Single and Paired Replacements in a Minibinder for an NlpC/P60 Domain

Target, an NlpC/P60 domain-containing protein from Sphingomonadaceae: MSSAERAATVVAAARALVGVRFRLHGRSAATGLDCVGLAAVALERAGHGGAVPTRYGLRLSRTAPVEQWLREAGLWPVEDAGPGDLALVRPGPMQLHLMIVVPGGFVHAHAGLGRVVEMPGGSPWPVLGWWRPGEGPA
Starting minibinder, 63 residues: NIGLRLVRRFFAGDPLPLNEFLEMVKAIAEDPEVKREAEKKLKEMEEEGEDDFVKEALEWLKR

Structure prediction before any mutation:
Amino acid sequence: MSSAERAATVVAAARALVGVRFRLHGRSAATGLDCVGLAAVALERAGHGGAVPTRYGLRLSRTAPVEQWLREAGLWPVEDAGPGDLALVRPGPMQLHLMIVVPGGFVHAHAGLGRVVEMPGGSPWPVLGWWRPGEGPA
Amino acid sequence: NIGLRLVRRFFAGDPLPLNEFLEMVKAIAEDPEVKREAEKKLKEMEEEGEDDFVKEALEWLKR
């Protein structure tokens, strides 16, 4: 599968999950997802193999544990965002969040709204890194 | 109680930008009811194995 085909497949999987209930620690579209669960399910549905993150290290100041999870899941850091990438962002102190890059915005699990949403425009939070599914740069 | 809502939002995974995070910390320091709620949430997280998070949160609460 080409890089562009992987990107399109991840975007489609993410957008199909819009409206799914938010649930902290949620790993199932049927019962609810948090940001880790959303990323895991979207990547799985896009046919991406890899470890599914199970920890809640996203409420840490340090990024190293999350970066290790992303590498184990088969993602690679990239300098510029593209569709299908994961954005690692910092909404505030001791808080990390994952969002899926789509054309025109992001899909993410929104705790305040209680569901997965598509958010148009740029990230409202500082972006710490972009992570691409696959074997790395082509 | 604004402090309780902030503690509950934070531990539910709802983003708190810096200004709201600091307000939460102040409320924890000033209101024993808010402090008890925060301590309850931290204990629950410690039991879930989030040790690095708990350690850092305790540093913030020692003010």

The site on the target was built mostly from loops. One stretch ran from Thr54 and Arg55 through Tyr56, Gly57, Leu58, Arg59, Leu60 and Ser61 to Arg62, and so mixed positive charge with greasy surface. A second held Pro91, Gly92, Pro93, Met94 and Gln95. Near them lay His97, His110, Ala111, Gly112 and Trp125, with Phe22, Leu24 and Asp34 at another edge.

The starting binder met this surface with several segments. In its first helix, Phe10 packed on the target's Met94 and Gln95, and the backbone of Phe11 hydrogen-bonded to Arg59. In the loop that followed, Pro15 packed on Pro91 and Trp125, and the backbone of Leu16 hydrogen-bonded to Gln95. Leu18 and Phe21, in helix 2, lay against Pro93. Met45 and Phe53 packed on Arg59, and Glu50 formed a salt bridge with it. In helix 4, Glu56 hydrogen-bonded to Ser61, while Ala57 and Trp60 packed on Met94.

Structures and changes in binding alike were computed with a structure prediction model, whose confidence in the interface stood in for affinity; nothing was measured in the laboratory. Each variant was compared with the best sequence so far, called the parent sequence.

The first variant carried D14E. Asp14, in the loop after helix 1, made only light contact with the target's Gln95, Ala111 and Gly112. For this binder, D14E was predicted to be binding-neutral, and the parent sequence stayed as it was. Glu14 packed on Ala111 and Gly112, and the binder's Glu48 gained a hydrogen bond to the target's His25. The replacement kept the negative charge and added only a little length, which may be why so little changed.

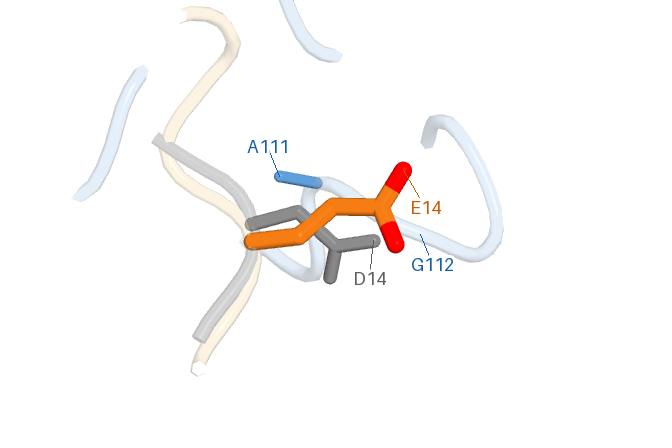
Close-up of D14E, with the old side chain in gray, the new one in orange and the target's Ala111 and Gly112 in blue. Dashes in these pictures mark polar contacts in a single prediction; the text counts only contacts that most of the models share.

The next variant combined P17T and L18D. Pro17 grazed the target's Pro91, Gly92 and Pro93, and Leu18 packed on Pro93. The predicted grip of the P17T, L18D variant on the target loosened, and the parent sequence was kept. The model placed neither new side chain reliably, so the contacts do not explain the loss. Proline stiffens a loop and threonine does not, which may have contributed, but the two replacements were not separated.

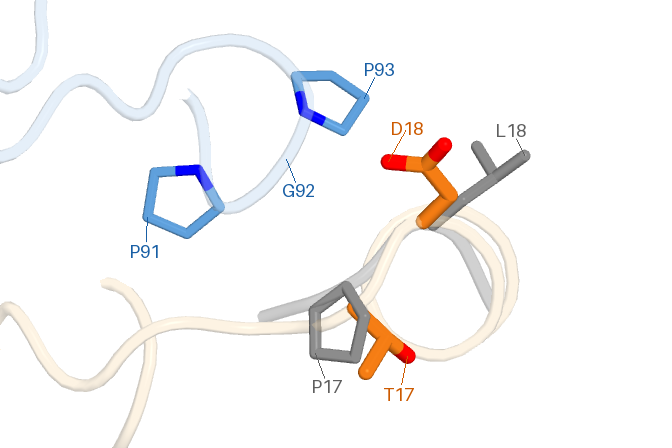
Close-up of P17T and L18D beside the target's Pro91, Gly92 and Pro93.

L16S was tried alone. The tie between Leu16 and the target's Gln95 ran through the binder's backbone, not the leucine side chain. With L16S, predicted binding held steady, and the parent sequence was unchanged. Ser16 had no reliably modelled position. Since a backbone hydrogen bond does not depend directly on the side chain, a small polar residue could plausibly be tolerated here.

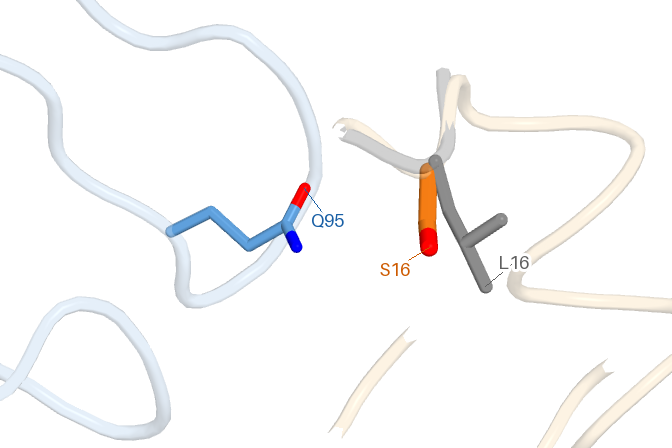
Close-up of L16S beside the target's Gln95.

L16K tested the same position, and the same backbone hydrogen bond to Gln95, with a long, charged side chain. Checked in silico, L16K looked like a binder downgrade, and it was set aside. Lys16, too, was not placed with confidence. Set beside the result for serine, this suggests that the length or positive charge of lysine was the difficulty, rather than the loss of leucine alone.

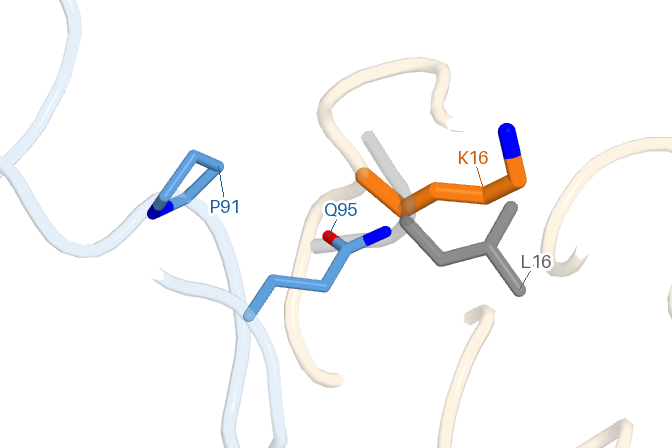
Close-up of L16K beside the target's Pro91 and Gln95.

G13Q changed a loop glycine that had no side chain to offer and only brushed the target's Ala111. For this binder, G13Q was predicted to help binding, and the variant became the new parent sequence. Gln13 packed on the target's Leu24. The likely reason is simple: a side chain now covered target surface that glycine had left open.

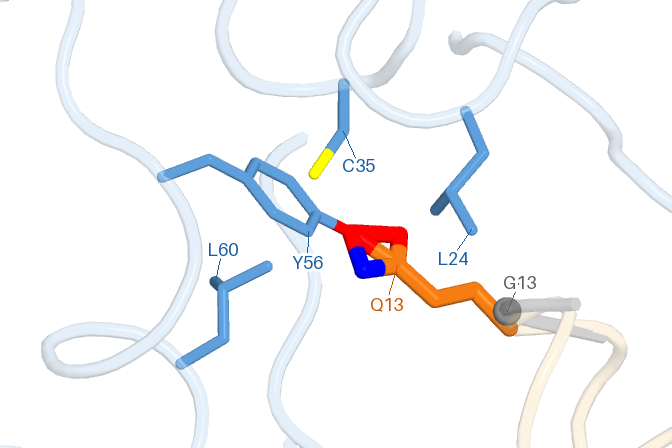
Close-up of G13Q near the target's Leu24, Cys35, Tyr56 and Leu60.

P17Q and A57V were then made together in the Gln13 background. Pro17 lightly touched the target's Pro91 and Gly92, and Ala57, in helix 4, lightly touched Met94. The modelled grip of the P17Q, A57V variant loosened, so the parent sequence was retained. Neither new side chain was placed dependably. The loss of proline's rigidity or the extra bulk of valine could be responsible, and this pair cannot say which.

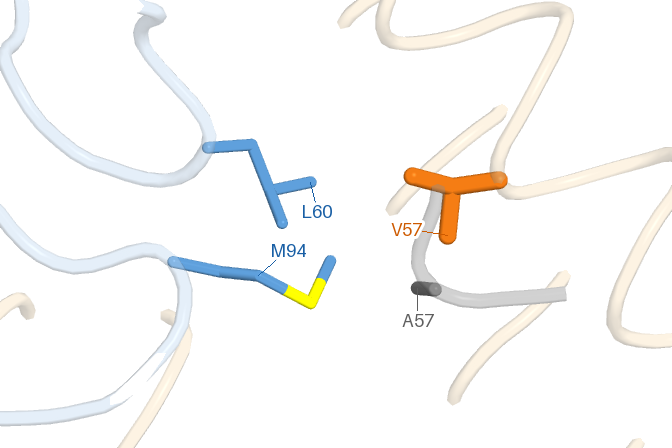
Close-up of A57V, from the variant that also carried P17Q, near the target's Leu60 and Met94.

V54I altered a helix 4 residue with no steady contact to the target. With V54I, predicted binding improved by a large margin, and the variant became the parent sequence. Ile54 did not touch the target either. Elsewhere, Gln13 now packed on Asp34, Asp14 on Ala111 and Phe53 on Leu60, while Pro15 lost its packing on Trp125 and Leu18 its packing on Pro93. Isoleucine is slightly larger than valine, so the effect was probably indirect, through the binder's own packing, though the contacts do not account for its size.

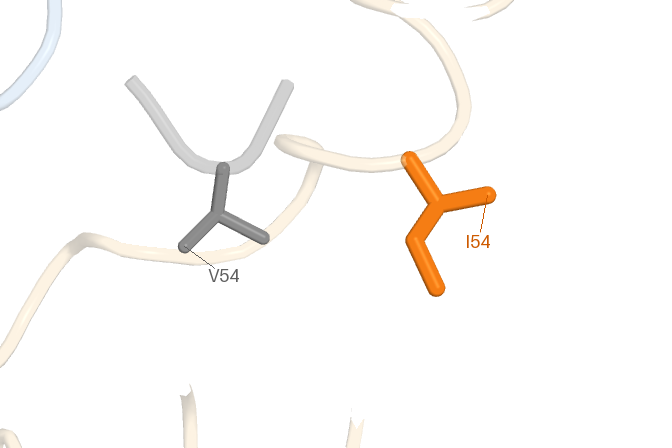
V54I, with the old binder laid onto the new pose and no target residue close enough to be drawn.

E46D shortened an acidic side chain. Glu46, in the loop after helix 3, lightly touched the target's Arg55. Checked in silico, E46D looked like a binder downgrade, and the parent sequence stood. Asp46 had no steady contact with the target. Phe10 gained packing and a backbone hydrogen bond to Arg59, and Gln13 also packed on Arg59, yet the prediction still fell. Aspartate keeps the charge but has less reach, which may explain the lost touch on Arg55.

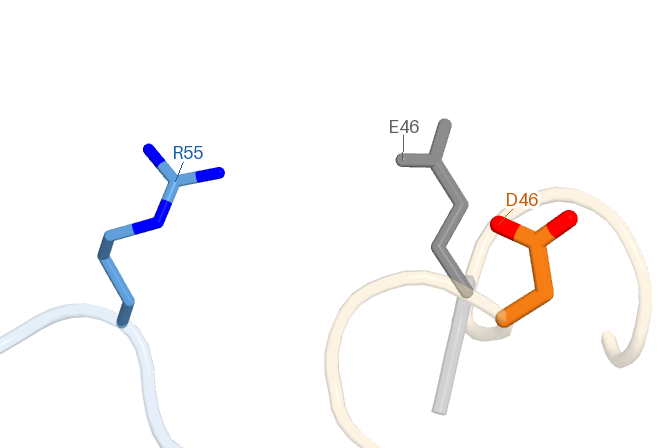
Close-up of E46D beside the target's Arg55.

L18E put an acidic residue where Leu18 had only light contact with the target's Pro93. For this binder, L18E was predicted to be binding-neutral, and it was not carried forward. Glu18 packed on Pro93, while Phe53 lost its packing on Leu60. The carbon chain of glutamate can still lie against a proline, which probably softened the exchange. A negative charge at this position was therefore not disqualifying in itself.

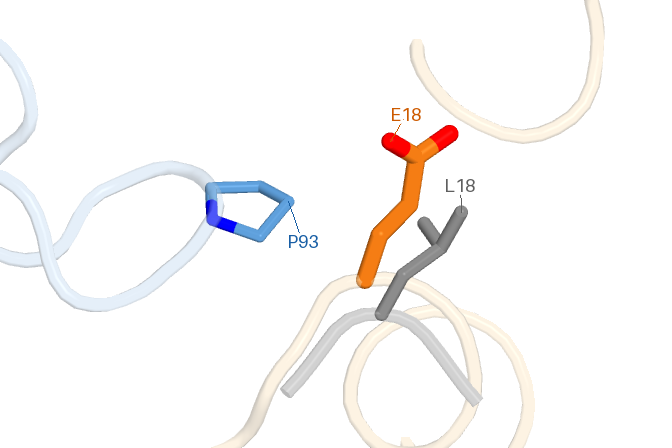
Close-up of L18E beside the target's Pro93.

P15F and W60Y were tried together. Pro15 packed on the target's Pro91, and Trp60 on Pro93. The predicted grip of the P15F, W60Y variant neither tightened nor loosened, and the parent sequence remained. Phe15 reached Pro91, His97, His110 and Trp125, and Tyr60 packed on Pro93 and Met94. Phe10 gained packing and a backbone hydrogen bond to Arg59, and the backbone of Gln13 bonded to Arg59 as well; Asp14 lost Ala111 and Phe53 lost Leu60. A benefit from one replacement may have been cancelled by the other, but the pair cannot show it.

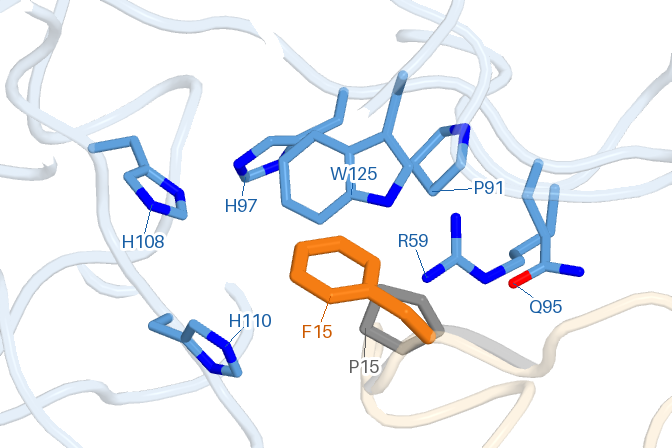
Close-up of P15F, from the variant that also carried W60Y, among the target's Pro91, His97, His110 and Trp125.

G49D placed an acid in the loop before helix 4, where Gly49 lightly touched the target's Arg59. With G49D, predicted binding weakened, and the parent sequence was kept. Asp49 made no steady contact with the target, although Pro15 packed on Trp125 again. Glycine allows backbone shapes that other residues resist, so a side chain here may have strained the loop.

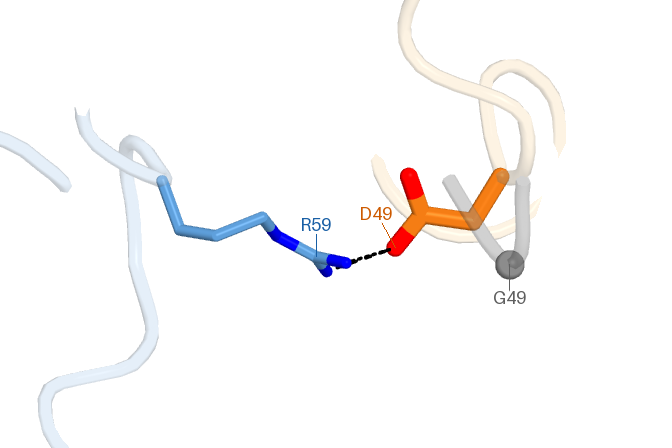
Close-up of G49D beside the target's Arg59.

P15F returned with a different partner, L42F. Pro15 again packed on the target's Pro91, while Leu42, in helix 3, had no steady target contact. Checked in silico, the P15F, L42F pair looked like a binder upgrade, and it became the parent sequence. Phe15 packed on Pro91, His97, His110 and Trp125, and Phe42 on Leu60. The Arg59 contacts of Phe10 and Gln13 appeared as they had with the earlier P15F pair, and Asp14 and Phe53 again lost theirs to Ala111 and Leu60. Broader aromatic surface probably helped, but the credit belongs to the pair.

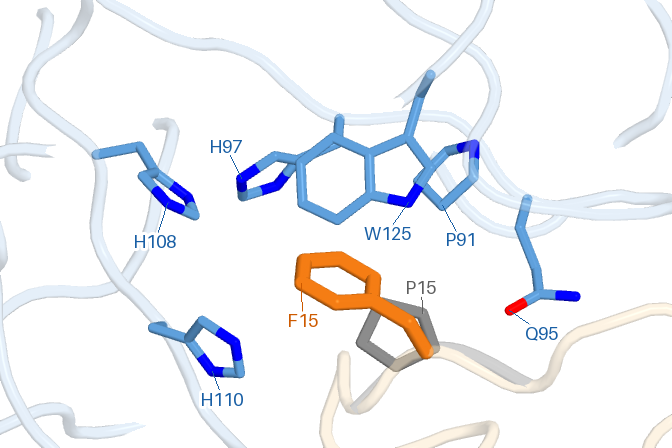
Close-up of P15F, from the variant that also carried L42F, among the target's Pro91, His97, His110 and Trp125.

K41F changed the neighboring helix 3 residue, a lysine with no steady contact to the target. For this binder, K41F was predicted to hinder binding, and it was not kept. Phe41 found no steady target contact, though Glu48 came to pack on Tyr56. The contacts do not explain the drop; a greasy ring without a partner on the target may simply have been a poor exchange for a charged, soluble side chain.

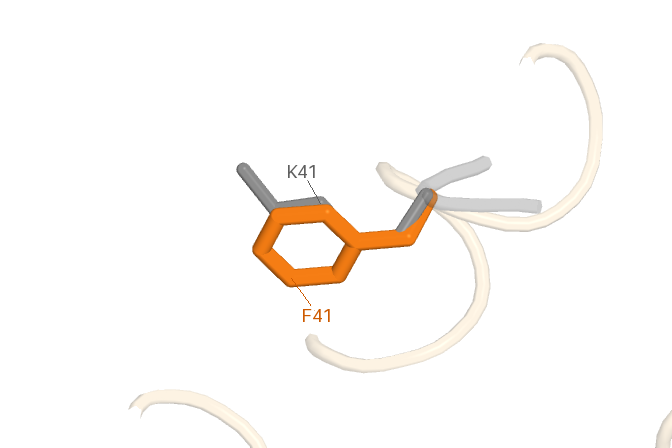
Close-up of K41F, with no target residue close enough to be drawn.

W60Y was now tried alone. Trp60, in helix 4, packed on the target's Pro93. The computed grip of the W60Y variant loosened, and the parent sequence stayed. Tyr60 hydrogen-bonded to Ser61 and packed on both Pro93 and Met94, so the contact list looked richer, not poorer. Tyrosine's smaller aromatic surface may have cost more than the new hydrogen bond returned.

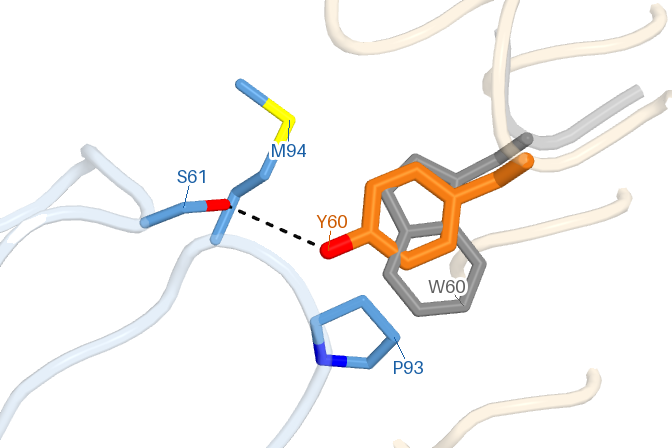
Close-up of W60Y beside the target's Ser61, Pro93 and Met94.

G49D and W60Y were next combined. In this parent sequence Gly49 had no steady target contact, and Trp60 packed on Pro93. With G49D and W60Y, predicted binding weakened, and neither was adopted. Asp49 formed a salt bridge with the target's Arg62, Tyr60 packed on Pro93 and Met94, and Glu47 packed on Gly57. The new pairing of opposite charges apparently did not offset the cost of the two changes in the model.

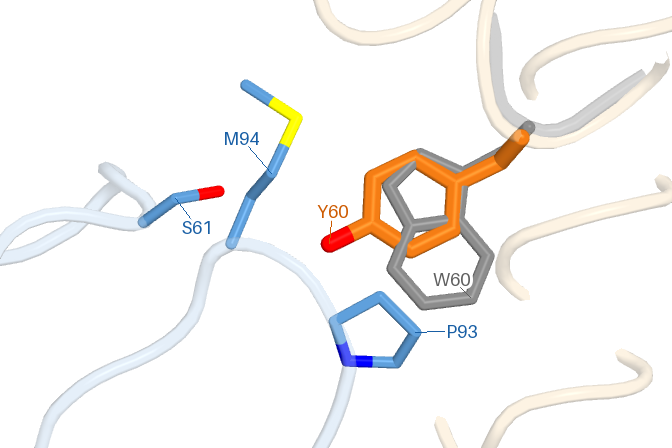
Close-up of W60Y, from the variant that also carried G49D, beside the target's Ser61, Pro93 and Met94.

F42L and E46D were made together. Phe42 packed on the target's Leu60, and Glu46 on Arg55. Checked in silico, the F42L, E46D pair looked like a severe binder downgrade, and the parent sequence was retained. Both new side chains lacked steady target contacts, and the whole pose shifted: Glu56 lost its hydrogen bond to Ser61 and its packing on Met94, and Trp60 lost Pro93. Both replacements were smaller than what they replaced, which may have weakened this side of the interface, but their shares cannot be divided.

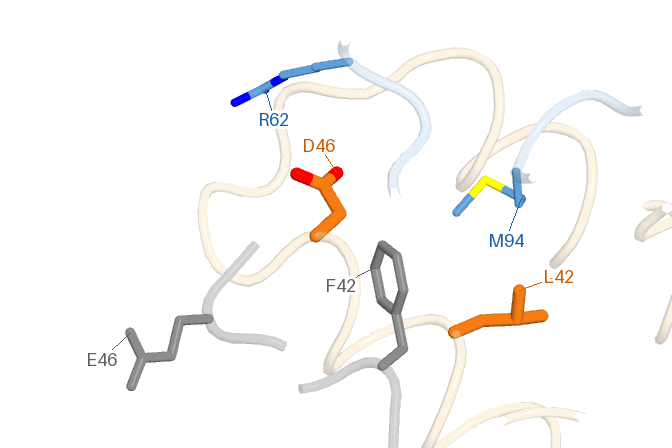
Close-up of F42L and E46D near the target's Arg62 and Met94, with the old binder laid onto the new pose.

P17N and G49D formed another pair. Pro17 brushed the target's Pro91, and Gly49 had no steady contact. For this binder, P17N with G49D was predicted to hinder binding, and the parent sequence was unchanged. Neither Asn17 nor Asp49 settled against the target. Both replacements altered residues with special backbone behavior, one rigid and one flexible, so loop shape is a reasonable suspect.

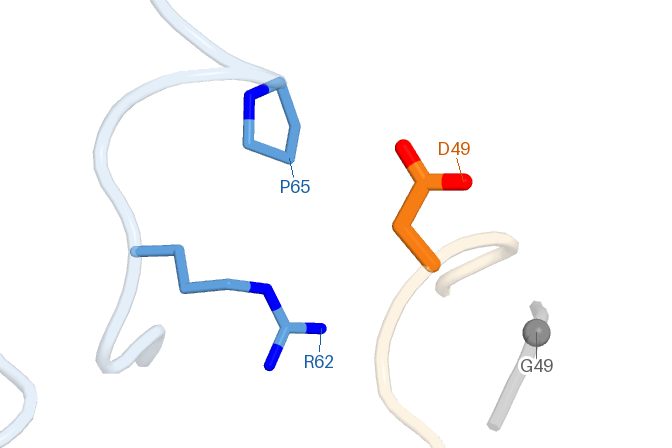
Close-up of G49D, from the variant that also carried P17N, near the target's Arg62 and Pro65.

G49D was also made alone in this parent sequence, where Gly49 had no steady target contact. The predicted grip of the G49D variant loosened, and it was not carried forward. Asp49 made no steady contact either, so the contacts do not explain the loss. It does fit the idea that this loop needs glycine's flexibility.

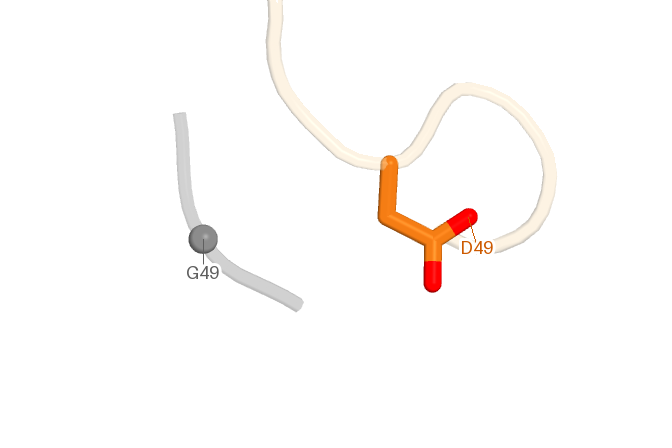
G49D, with the old binder laid onto the new pose and no target residue close enough to be drawn.

The best sequence overall was therefore the parent from the P15F, L42F pair, which also carried G13Q and V54I. Its predicted binding was far better than that of the starting design, and its interface was modelled with confidence.

Best design: NIGLRLVRRFFAQDFLPLNEFLEMVKAIAEDPEVKREAEKKFKEMEEEGEDDFIKEALEWLKR

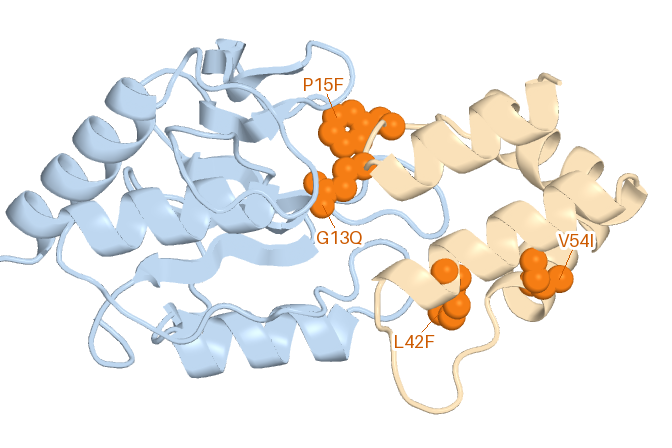
The whole final complex, with the target in pale blue, the binder in pale orange and the side chains that differ from the start as orange spheres.

For this target, the predictions favor a binder that spreads broad, greasy side chains over the two proline- and leucine-bearing stretches and supports them with a few polar ties. Phe15 lay among Pro91, His97, His110 and Trp125, and Phe42 on Leu60; aromatic residues suited both places, though their gain was seen only jointly. Phe10, Phe21 and Phe53 covered Pro93 and Met94 between them, and Trp60 was preferred to tyrosine against Pro93. At position 13, a side chain such as glutamine, able to reach Leu24 and Asp34, was favored over glycine.

Acids suited the arginine-rich stretch when their reach fitted. Glu46 lay on Arg55, and shortening it was unfavorable alone; Asp51 paired with Arg62, and Glu56 held Ser61. An acid at position 49 was unfavorable in every variant that carried it, even when it found Arg62, so that glycine is best left alone. Replacing Pro17 is also a doubtful choice, though it was never tested by itself. Lysine at position 16 is best avoided, whereas serine there and glutamate at position 18 made little difference. Finally, V54I is a reminder that a residue which never touches the target can matter greatly to the prediction, and K41F that adding a greasy residue away from the contact surface need not help.